# Shaping a minibinder against an SRPBCC family protein

A surface rich in aliphatic and aromatic side chains poses an awkward chemical problem: such groups offer little of the directionality of hydrogen bonds, yet a binder must settle against them in one particular way. The site here, on an SRPBCC family protein from a Chloroflexota bacterium, is largely of this kind, with a few polar residues mixed in. All structures and effects on binding described here come from computation, and none has been checked by experiment.

The target sequence is: MGRRSSCFTPSETATASSTSTDLKTKAPTSSSTWPSTSVARVSYTVTTDVSPQVVWDALTEFGPRRAQLWPDLSPSSFKVLERGETWARVREGTAGLGIWSIERYEWKEPVITATVEEANAAQTGGTWRMEVRPRTGGGSVLTINMDRRAKGIVGHLIHGLFQITNGHFLAGRTRRMLSNLRG

The starting minibinder, 67 residues long, is: SKELLKMLAAVLKVMAAELADYLDEDDDEDDGEDKPKRKKSASIALRAAVKGARIIDAILKELEKQQ

Structure prediction before any mutation:
């Protein structure tokens, strides 16, 4: 079964670190059970041939197209609660999982930041930040930083997945969103 | 609660699928020496997610018999 079901909102997919968790930080002796992942502090980068302006417009897209770009975002649960010229409060949910968040996005090109206001799997005040820069030779480089705290059992599982894969899962989801910009 | 258990099982099944895909992917340029350690941790997590989901499904089936 090789399906690629949508599972996470853009705010959940915006993070991974080149974190050197390669070090003994996850030595088998640190825990005999699931890793404790009450905090996800993760950074990663993704490159794309898509121009910085196209990427930026997509990251600040809060109309119905947003749920078309981010396959993990449930169109039926996505709702803009309030918006201004450089900010938006939105509810984002994942298809079929019952995971949701209300986040305040704020942006000043080339940076957009989301702050959790309320969520059932993450604590209030957690952030993710994305910055878009031109890539030497064409296209863009996206740098993503997450600093979020888990809430409840589901939150701990999700943030553990982010840490265990050292951002490869999140980077893959980001690349898929970027590929949807080409098509 | 029954709703929490359903949510937990669904998340564990998604985690298992995503970890299986991660374990199946070709190497990234970014994976230096640490890839084997991450793959080992992901394999352990995959097995735990599968077992956890099976346990929760069994609990949910038992709860449905009592309705």
């Amino acid at each position: 079964m090789g399906r690629r079901s949508s599972c996470f909102t853009p705010s959940e997919t915006a993070t991974a670190s080149s974190t050197s968790t390669d070090l003994k930080t996850k030595a088998p002796t640190s825990s005999s059970t699931w890793p404790s992942t009450s905090v996800a502090r993760v950074s990663y980068t993704v490159t794309t041939d898509v121009s910085p302006q196209v990427v930026w417009d997509a990251l600040t897209e809060f109309g119905p197209r947003r749920a078309q770009l981010w396959p993990d975002l449930s169109p039926s649960s996505f709702k803009v609660l309030e918006r201004g010229e450089t900010w938006a409060r939105v509810r984002e949910g994942t298809a079929g999982l019952g995971i949701w968040s209300i986040e305040r996005y704020e942006w000043k090109e080339p940076v957009i930041t989301a702050t959790v206001e309320e969520a059932n799997a993450a604590q209030t005040g957690g952030t993710w930040r994305m910055e878009v820069r031109p890539r030497t030779g064409g296209g863009s480089v996206l740098t993503i930083n997450m600093d979020r705290r888990a809430k409840g059992i589901v939150g701990h599982l999700i943030h553990g997945l982010f840490q265990i894969t050292n951002g490869h899962f999140l980077a893959g989801r980001t690349r898929r969103m970027l590929s949807n910009l080409r098509g | 609660s029954k709703e929490l258990l359903k949510m937990l099982a669904a998340v564990l099944k998604v985690m298992a699928a995503e970890l299986a895909d991660y374990l199946d992917e070709d190497d990234d340029e970014d994976d230096g020496e640490d890839k084997p350690k991450r793959k080992k941790s992901a394999s352990i997590a995959l097995r735990a997610a599968v077992k956890g989901a099976r346990i929760i499904d069994a609990i949910l089936k038992e709860l449905e018999k009592q309705q």

Each mutant is built on, and compared with, the best design so far, called the template. The first template is the starting design, which has no reliably modeled position on the target.

## Mutant 1: A42T

A42T is predicted to be harmful. It puts a β-branched residue, generally less comfortable in a helix than alanine, into the binder's second helix. Neither version docks convincingly, so there are no contacts to explain the difference. The template stays.

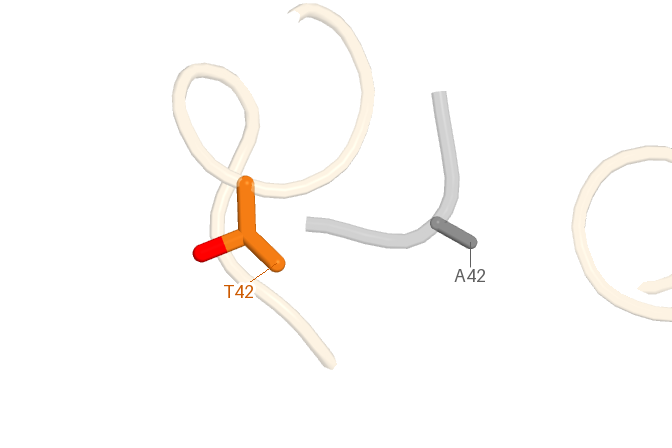
A42T, with the old binder laid onto the new pose, the old side chain in gray and the new in orange; target residues, blue in these close-ups, are too distant to appear here. Only one of the repeated predictions is pictured each time, with dashes for its possible hydrogen bonds; the discussion ignores those that don't recur across predictions.

## Mutant 2: E18A

E18A brings a large predicted gain. The binder now adopts a defined pose, with Ala18 of its first helix lying against the target's Leu161 and Phe169. Burying a carboxylate between these nonpolar side chains would be costly, which probably explains why a methyl group does so much better. This mutant becomes the template.

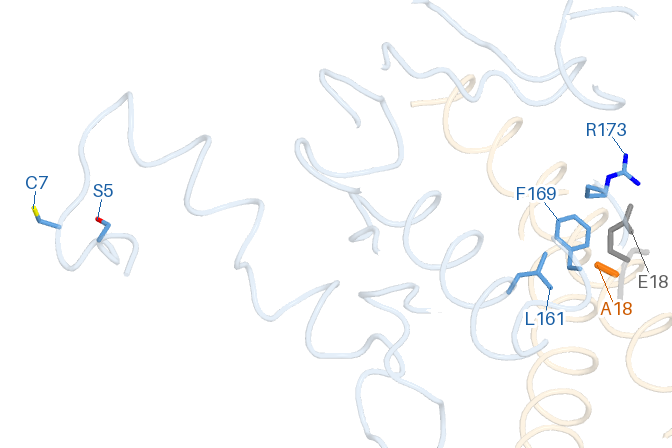
E18A, with target residues Ser5, Cys7, Leu161, Phe169 and Arg173.

## Mutant 3: A18V/E29Y

The A18V/E29Y mutant is expected to be a weaker binder. Val18 meets the same target residues as alanine, Leu161 and Phe169, but may be too bulky for the space. In the binder's loop, Glu29 had formed a salt bridge with the target's Arg175, while Tyr29 finds no lasting partner. Either substitution could be responsible, and neither is kept.

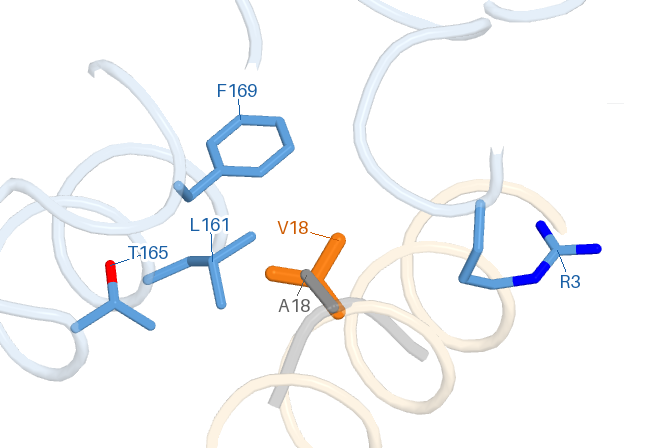
A18V, with target residues Arg3, Leu161, Thr165 and Phe169.

## Mutant 4: L19V

With L19V, the predicted loss is large. Leu19, in the binder's first helix, rests against the target's Leu161, and with valine there the model no longer settles on a pose. Valine is still hydrophobic, so its shorter reach or its β-branching is the likely trouble. The template keeps leucine.

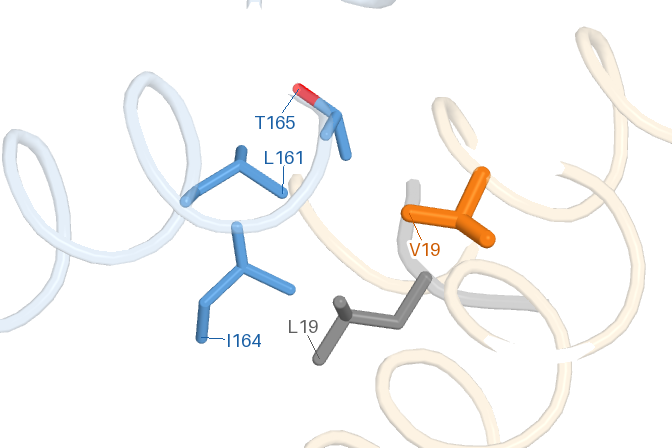
L19V, with target residues Leu161, Ile164 and Thr165.

## Mutant 5: E29H

E29H is predicted to be harmless, though no improvement. The binder's loop trades its salt bridge with the target's Arg175 for a contact between His29 and the target's His168. The salt bridge thus looks replaceable, which shifts suspicion in mutant 3 toward Val18 without clearing the tyrosine. Glu29 stays.

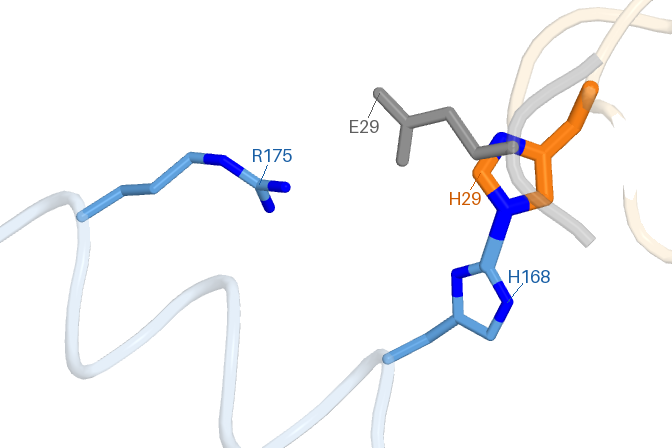
E29H, with target residues His168 and Arg175.

## Mutant 6: V14L/S41I

V14L/S41I is expected to make a stronger binder. In the first helix, Val14 touched the target's Leu97, whereas the longer Leu14 meets the target's Phe8. In the second, Ser41 had no regular partner, but Ile41 reaches the target's Ile164. The pose shifts, also bringing the binder's Ala17 and Arg38 against the target's Arg4 and Ile164, respectively. Extra nonpolar contact is a plausible cause, though the credit cannot be divided. Both substitutions enter the template.

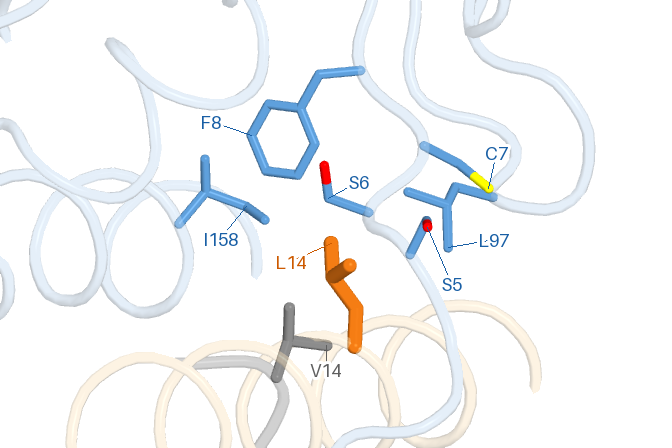
V14L, with target residues Ser5, Ser6, Cys7, Phe8, Leu97 and Ile158.

## Mutant 7: L8I/V11T/L19F

Together, L8I/V11T/L19F give a predicted gain. All three lie in the binder's first helix. Ile8 retains leucine's contact with the target's Ile153 but lets go of Val154, and Thr11, similar in shape to valine, stays against the target's Leu157 and Ile158. Where Leu19 touched only Leu161, Phe19 spans the target's Leu161, Ile164 and Thr165.

As the pose adjusts, the binder's Leu14 picks up the target's Phe169 and its Asp31 settles against the target's Asn166, while the Ala17 and Arg38 contacts gained in mutant 6 disappear. The ring's wider coverage is an attractive explanation, but no mutant tests it alone. All three substitutions are carried forward.

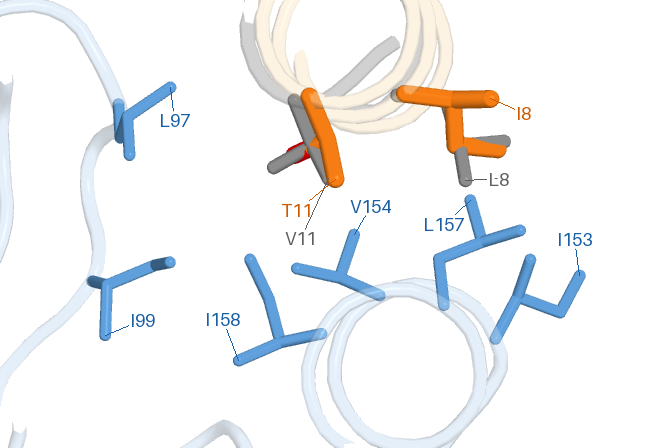
V11T and L8I, with target residues Leu97, Ile99, Ile153, Val154, Leu157 and Ile158.

## Mutant 8: A17P

A17P leaves predicted binding about the same. The pose moves, but neither alanine nor proline at this position in the binder's first helix holds a contact with the target. Proline usually disturbs a helix, and the contacts do not explain why it is tolerated here. Ala17 stays.

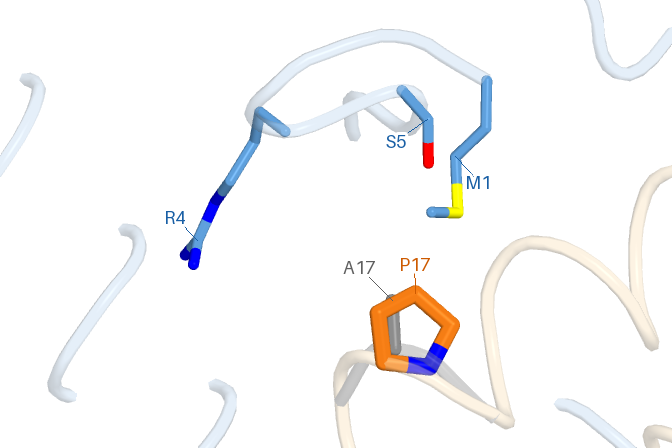
A17P, with target residues Met1, Arg4 and Ser5.

## Mutant 9: Y22F

Y22F is predicted to be neutral. Either ring, in the binder's first helix, lies against the target's Thr165 and His168, suggesting that the hydroxyl contributes little. In the shifted pose, the binder's Leu14 gains the target's Ser6, and its Asp31 loses its hydrogen bond and other contact with the target's Asn166. The template retains tyrosine.

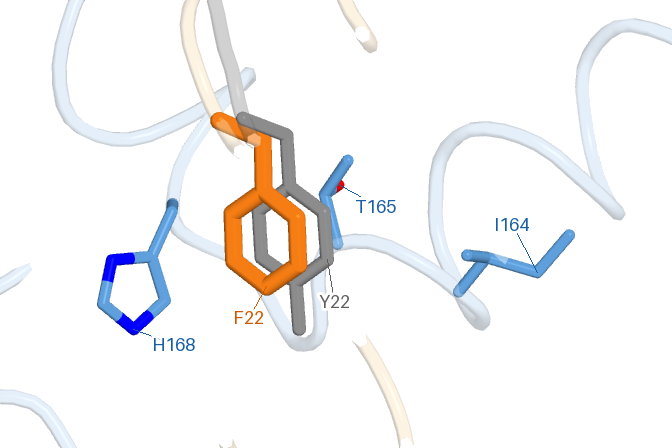
Y22F, with target residues Ile164, Thr165 and His168.

## Mutant 10: E29P

Neither gain nor loss is predicted for E29P. In this template the binder's Glu29 no longer engages the target, so proline has no interaction to disrupt, and it makes none itself. The pose shifts and the binder's Asp31 eases away from the target's Asn166, at no evident cost. Proline is not adopted.

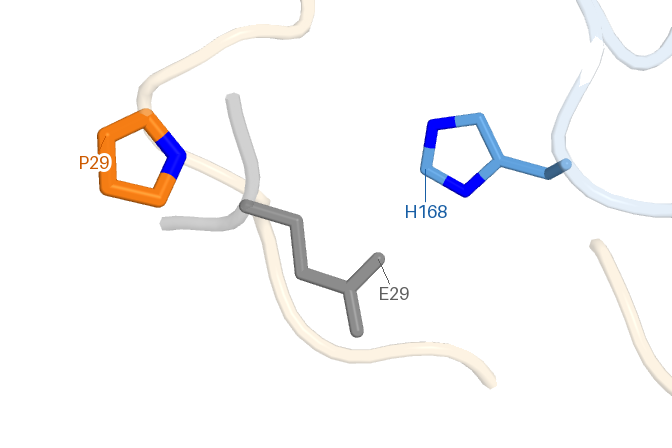
E29P, with target residue His168.

## Mutant 11: I41V

The I41V mutant is expected to bind about as well as the template. Although one carbon smaller, valine in the binder's second helix still reaches the target's Ile164, so this contact seems forgiving about size. Ile41 remains.

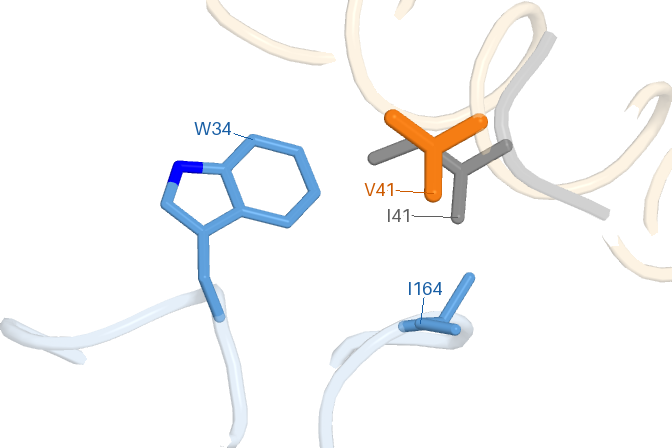
I41V, with target residues Trp34 and Ile164.

## Mutant 12: E25S/D30E/D31S

The loop substitutions E25S/D30E/D31S are predicted to be harmless overall. The binder's Glu25 had hydrogen-bonded to the target's His168, which Ser25 only grazes. Position 30 swaps a faint contact with His168 for one with the target's Asn166, and Ser31 gives up the hydrogen bonds that Asp31 made to both.

The pose shifts, and the binder's Asp21 now hydrogen-bonds to His168. This may compensate, or these polar contacts may simply be worth little when water can take their place. The template is unchanged.

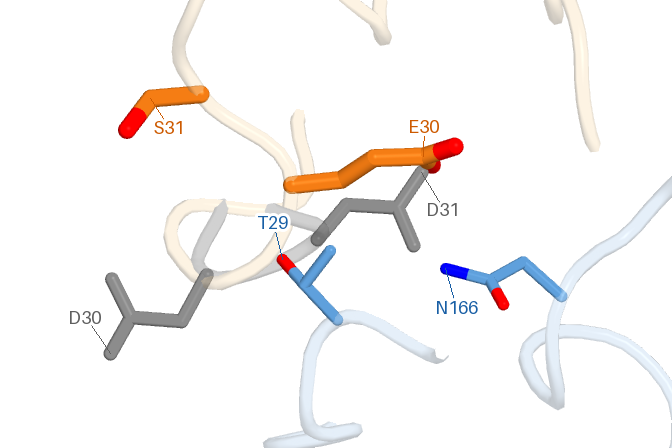
D31S and D30E, with the old binder laid onto the new pose and target residues Thr29 and Asn166.

## Mutant 13: A17N

A17N makes no clear difference to predicted binding. The pose shifts and the binder's Asn17 touches the target's Arg3, where alanine had no partner. A new contact, it seems, need not be a useful one, and asparagine is not kept.

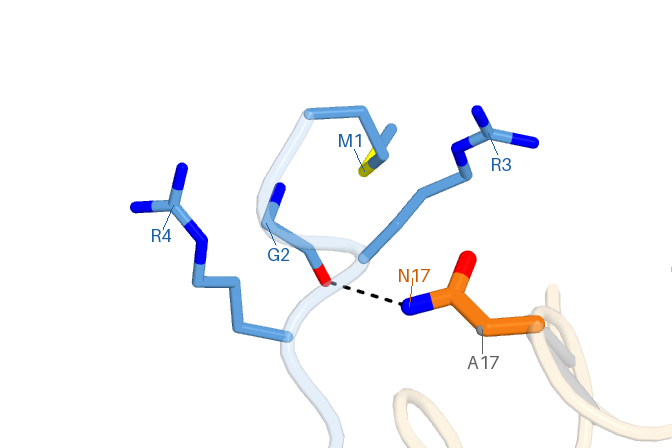
A17N, with target residues Met1, Gly2, Arg3 and Arg4.

## Mutant 14: A17V/F19T/I41T

A17V/F19T/I41T results in a predicted loss. The binder's Val17, like alanine, stays clear of the target. Thr19 only brushes the target's Leu161, Ile164 and Thr165, which phenylalanine had covered, and Thr41 leaves Ile164 for marginal contact with the target's Thr33 and Pro35. With the change in pose, the binder's Asp31 loses contact with the target's Asn166, and its Arg38 loses a hydrogen bond to the backbone of the target's Gln163.

Thinner nonpolar contact around Ile164 is the likely cause, and the effect of valine at position 19 also argues against a short side chain there. Still, no single substitution can be blamed, and all three are dropped.

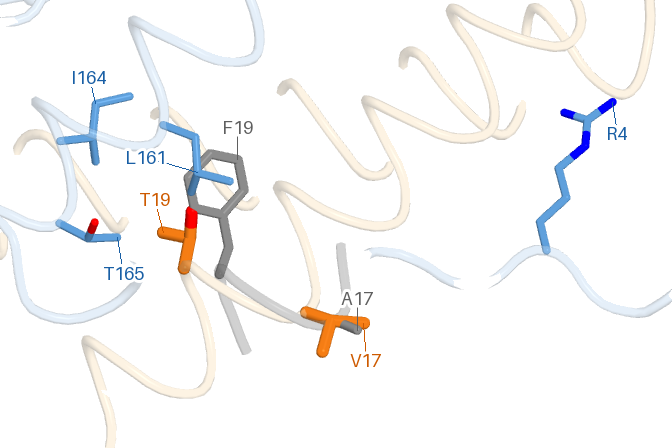
F19T and A17V, with target residues Arg4, Leu161, Ile164 and Thr165.

## Mutant 15: E25Q

For E25Q, the prediction is essentially no change. Despite a shift in pose, Gln25 in the binder's loop lies against the target's His168 and hydrogen-bonds to it as glutamate does. The charge therefore appears unnecessary. The template keeps Glu25.

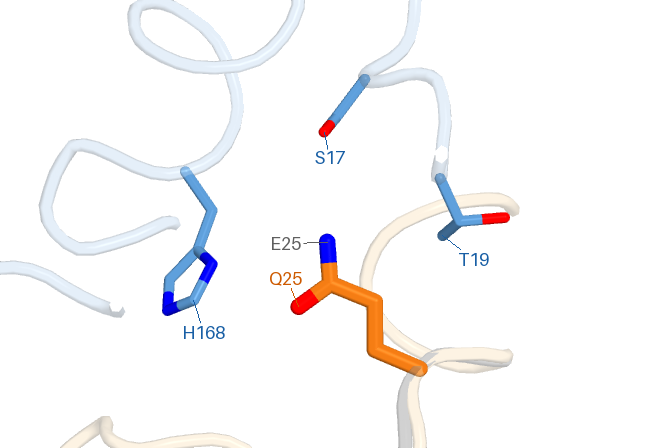
E25Q, with target residues Ser17, Thr19 and His168.

## Mutant 16: E33L

E33L is predicted to be neither helpful nor harmful. This position in the binder's loop has no consistent partner with either residue, so the added hydrophobicity presumably goes unused. The pose shifts, and the binder's Asp31 again slips from the target's Asn166. Leucine is not adopted.

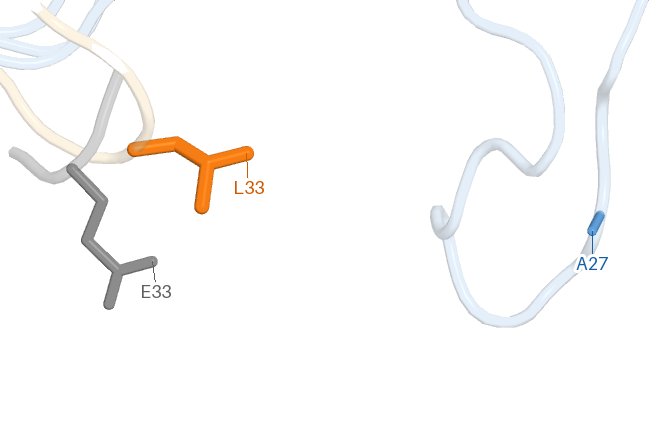
E33L, with target residue Ala27.

## What this target wants from a binder

The best design is mutant 7, which carries L8I/V11T/V14L/E18A/L19F/S41I. It has a confidently modeled interface and is expected to be a much stronger binder than the starting design.

Its sequence is: SKELLKMIAATLKLMAAAFADYLDEDDDEDDGEDKPKRKKIASIALRAAVKGARIIDAILKELEKQQ

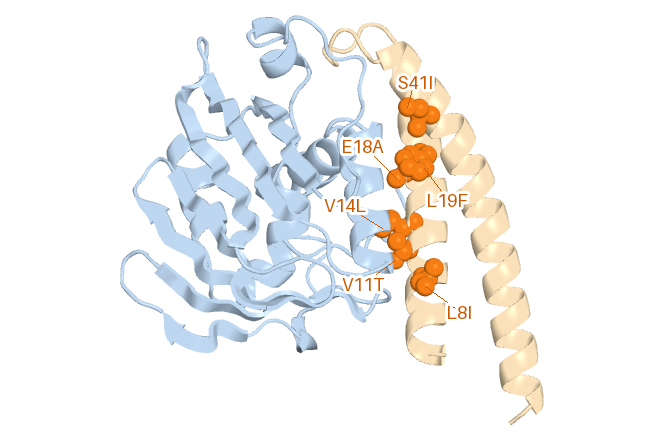
The final complex, with the target in pale blue, the binder in pale orange and the side chains that differ from the start as orange spheres.

The predictions favor a mostly nonpolar face on the binder's first helix. At one end, Met7, Ile8, Ala10, Thr11, Leu12 and Met15 together cover the target's Leu97, Gly98, Ile153, Val154, Leu157, Ile158 and Leu161, although none is tested singly. The clearest preferences lie further along: a small, uncharged residue at binder position 18, against the target's Leu161 and Phe169, and a large hydrophobe at 19, where phenylalanine covers the target's Leu161, Ile164 and Thr165.

Around this core, the models suit leucine at binder position 14, toward the target's Phe8 and Phe169, and either aromatic ring at 22, against the target's Thr165 and His168. From the second helix, isoleucine or valine at 41 serves to reach the target's Ile164, while Arg38 hydrogen-bonds to the target's backbone.

The predictions argue against glutamate at binder position 18 and a short, β-branched residue at 19 and, less firmly, against valine at 18 or a small polar residue at 41. Changes confined to position 17 or the acidic loop bring no predicted gain, even when they rearrange hydrogen bonds, so the fit of the nonpolar face deserves attention first.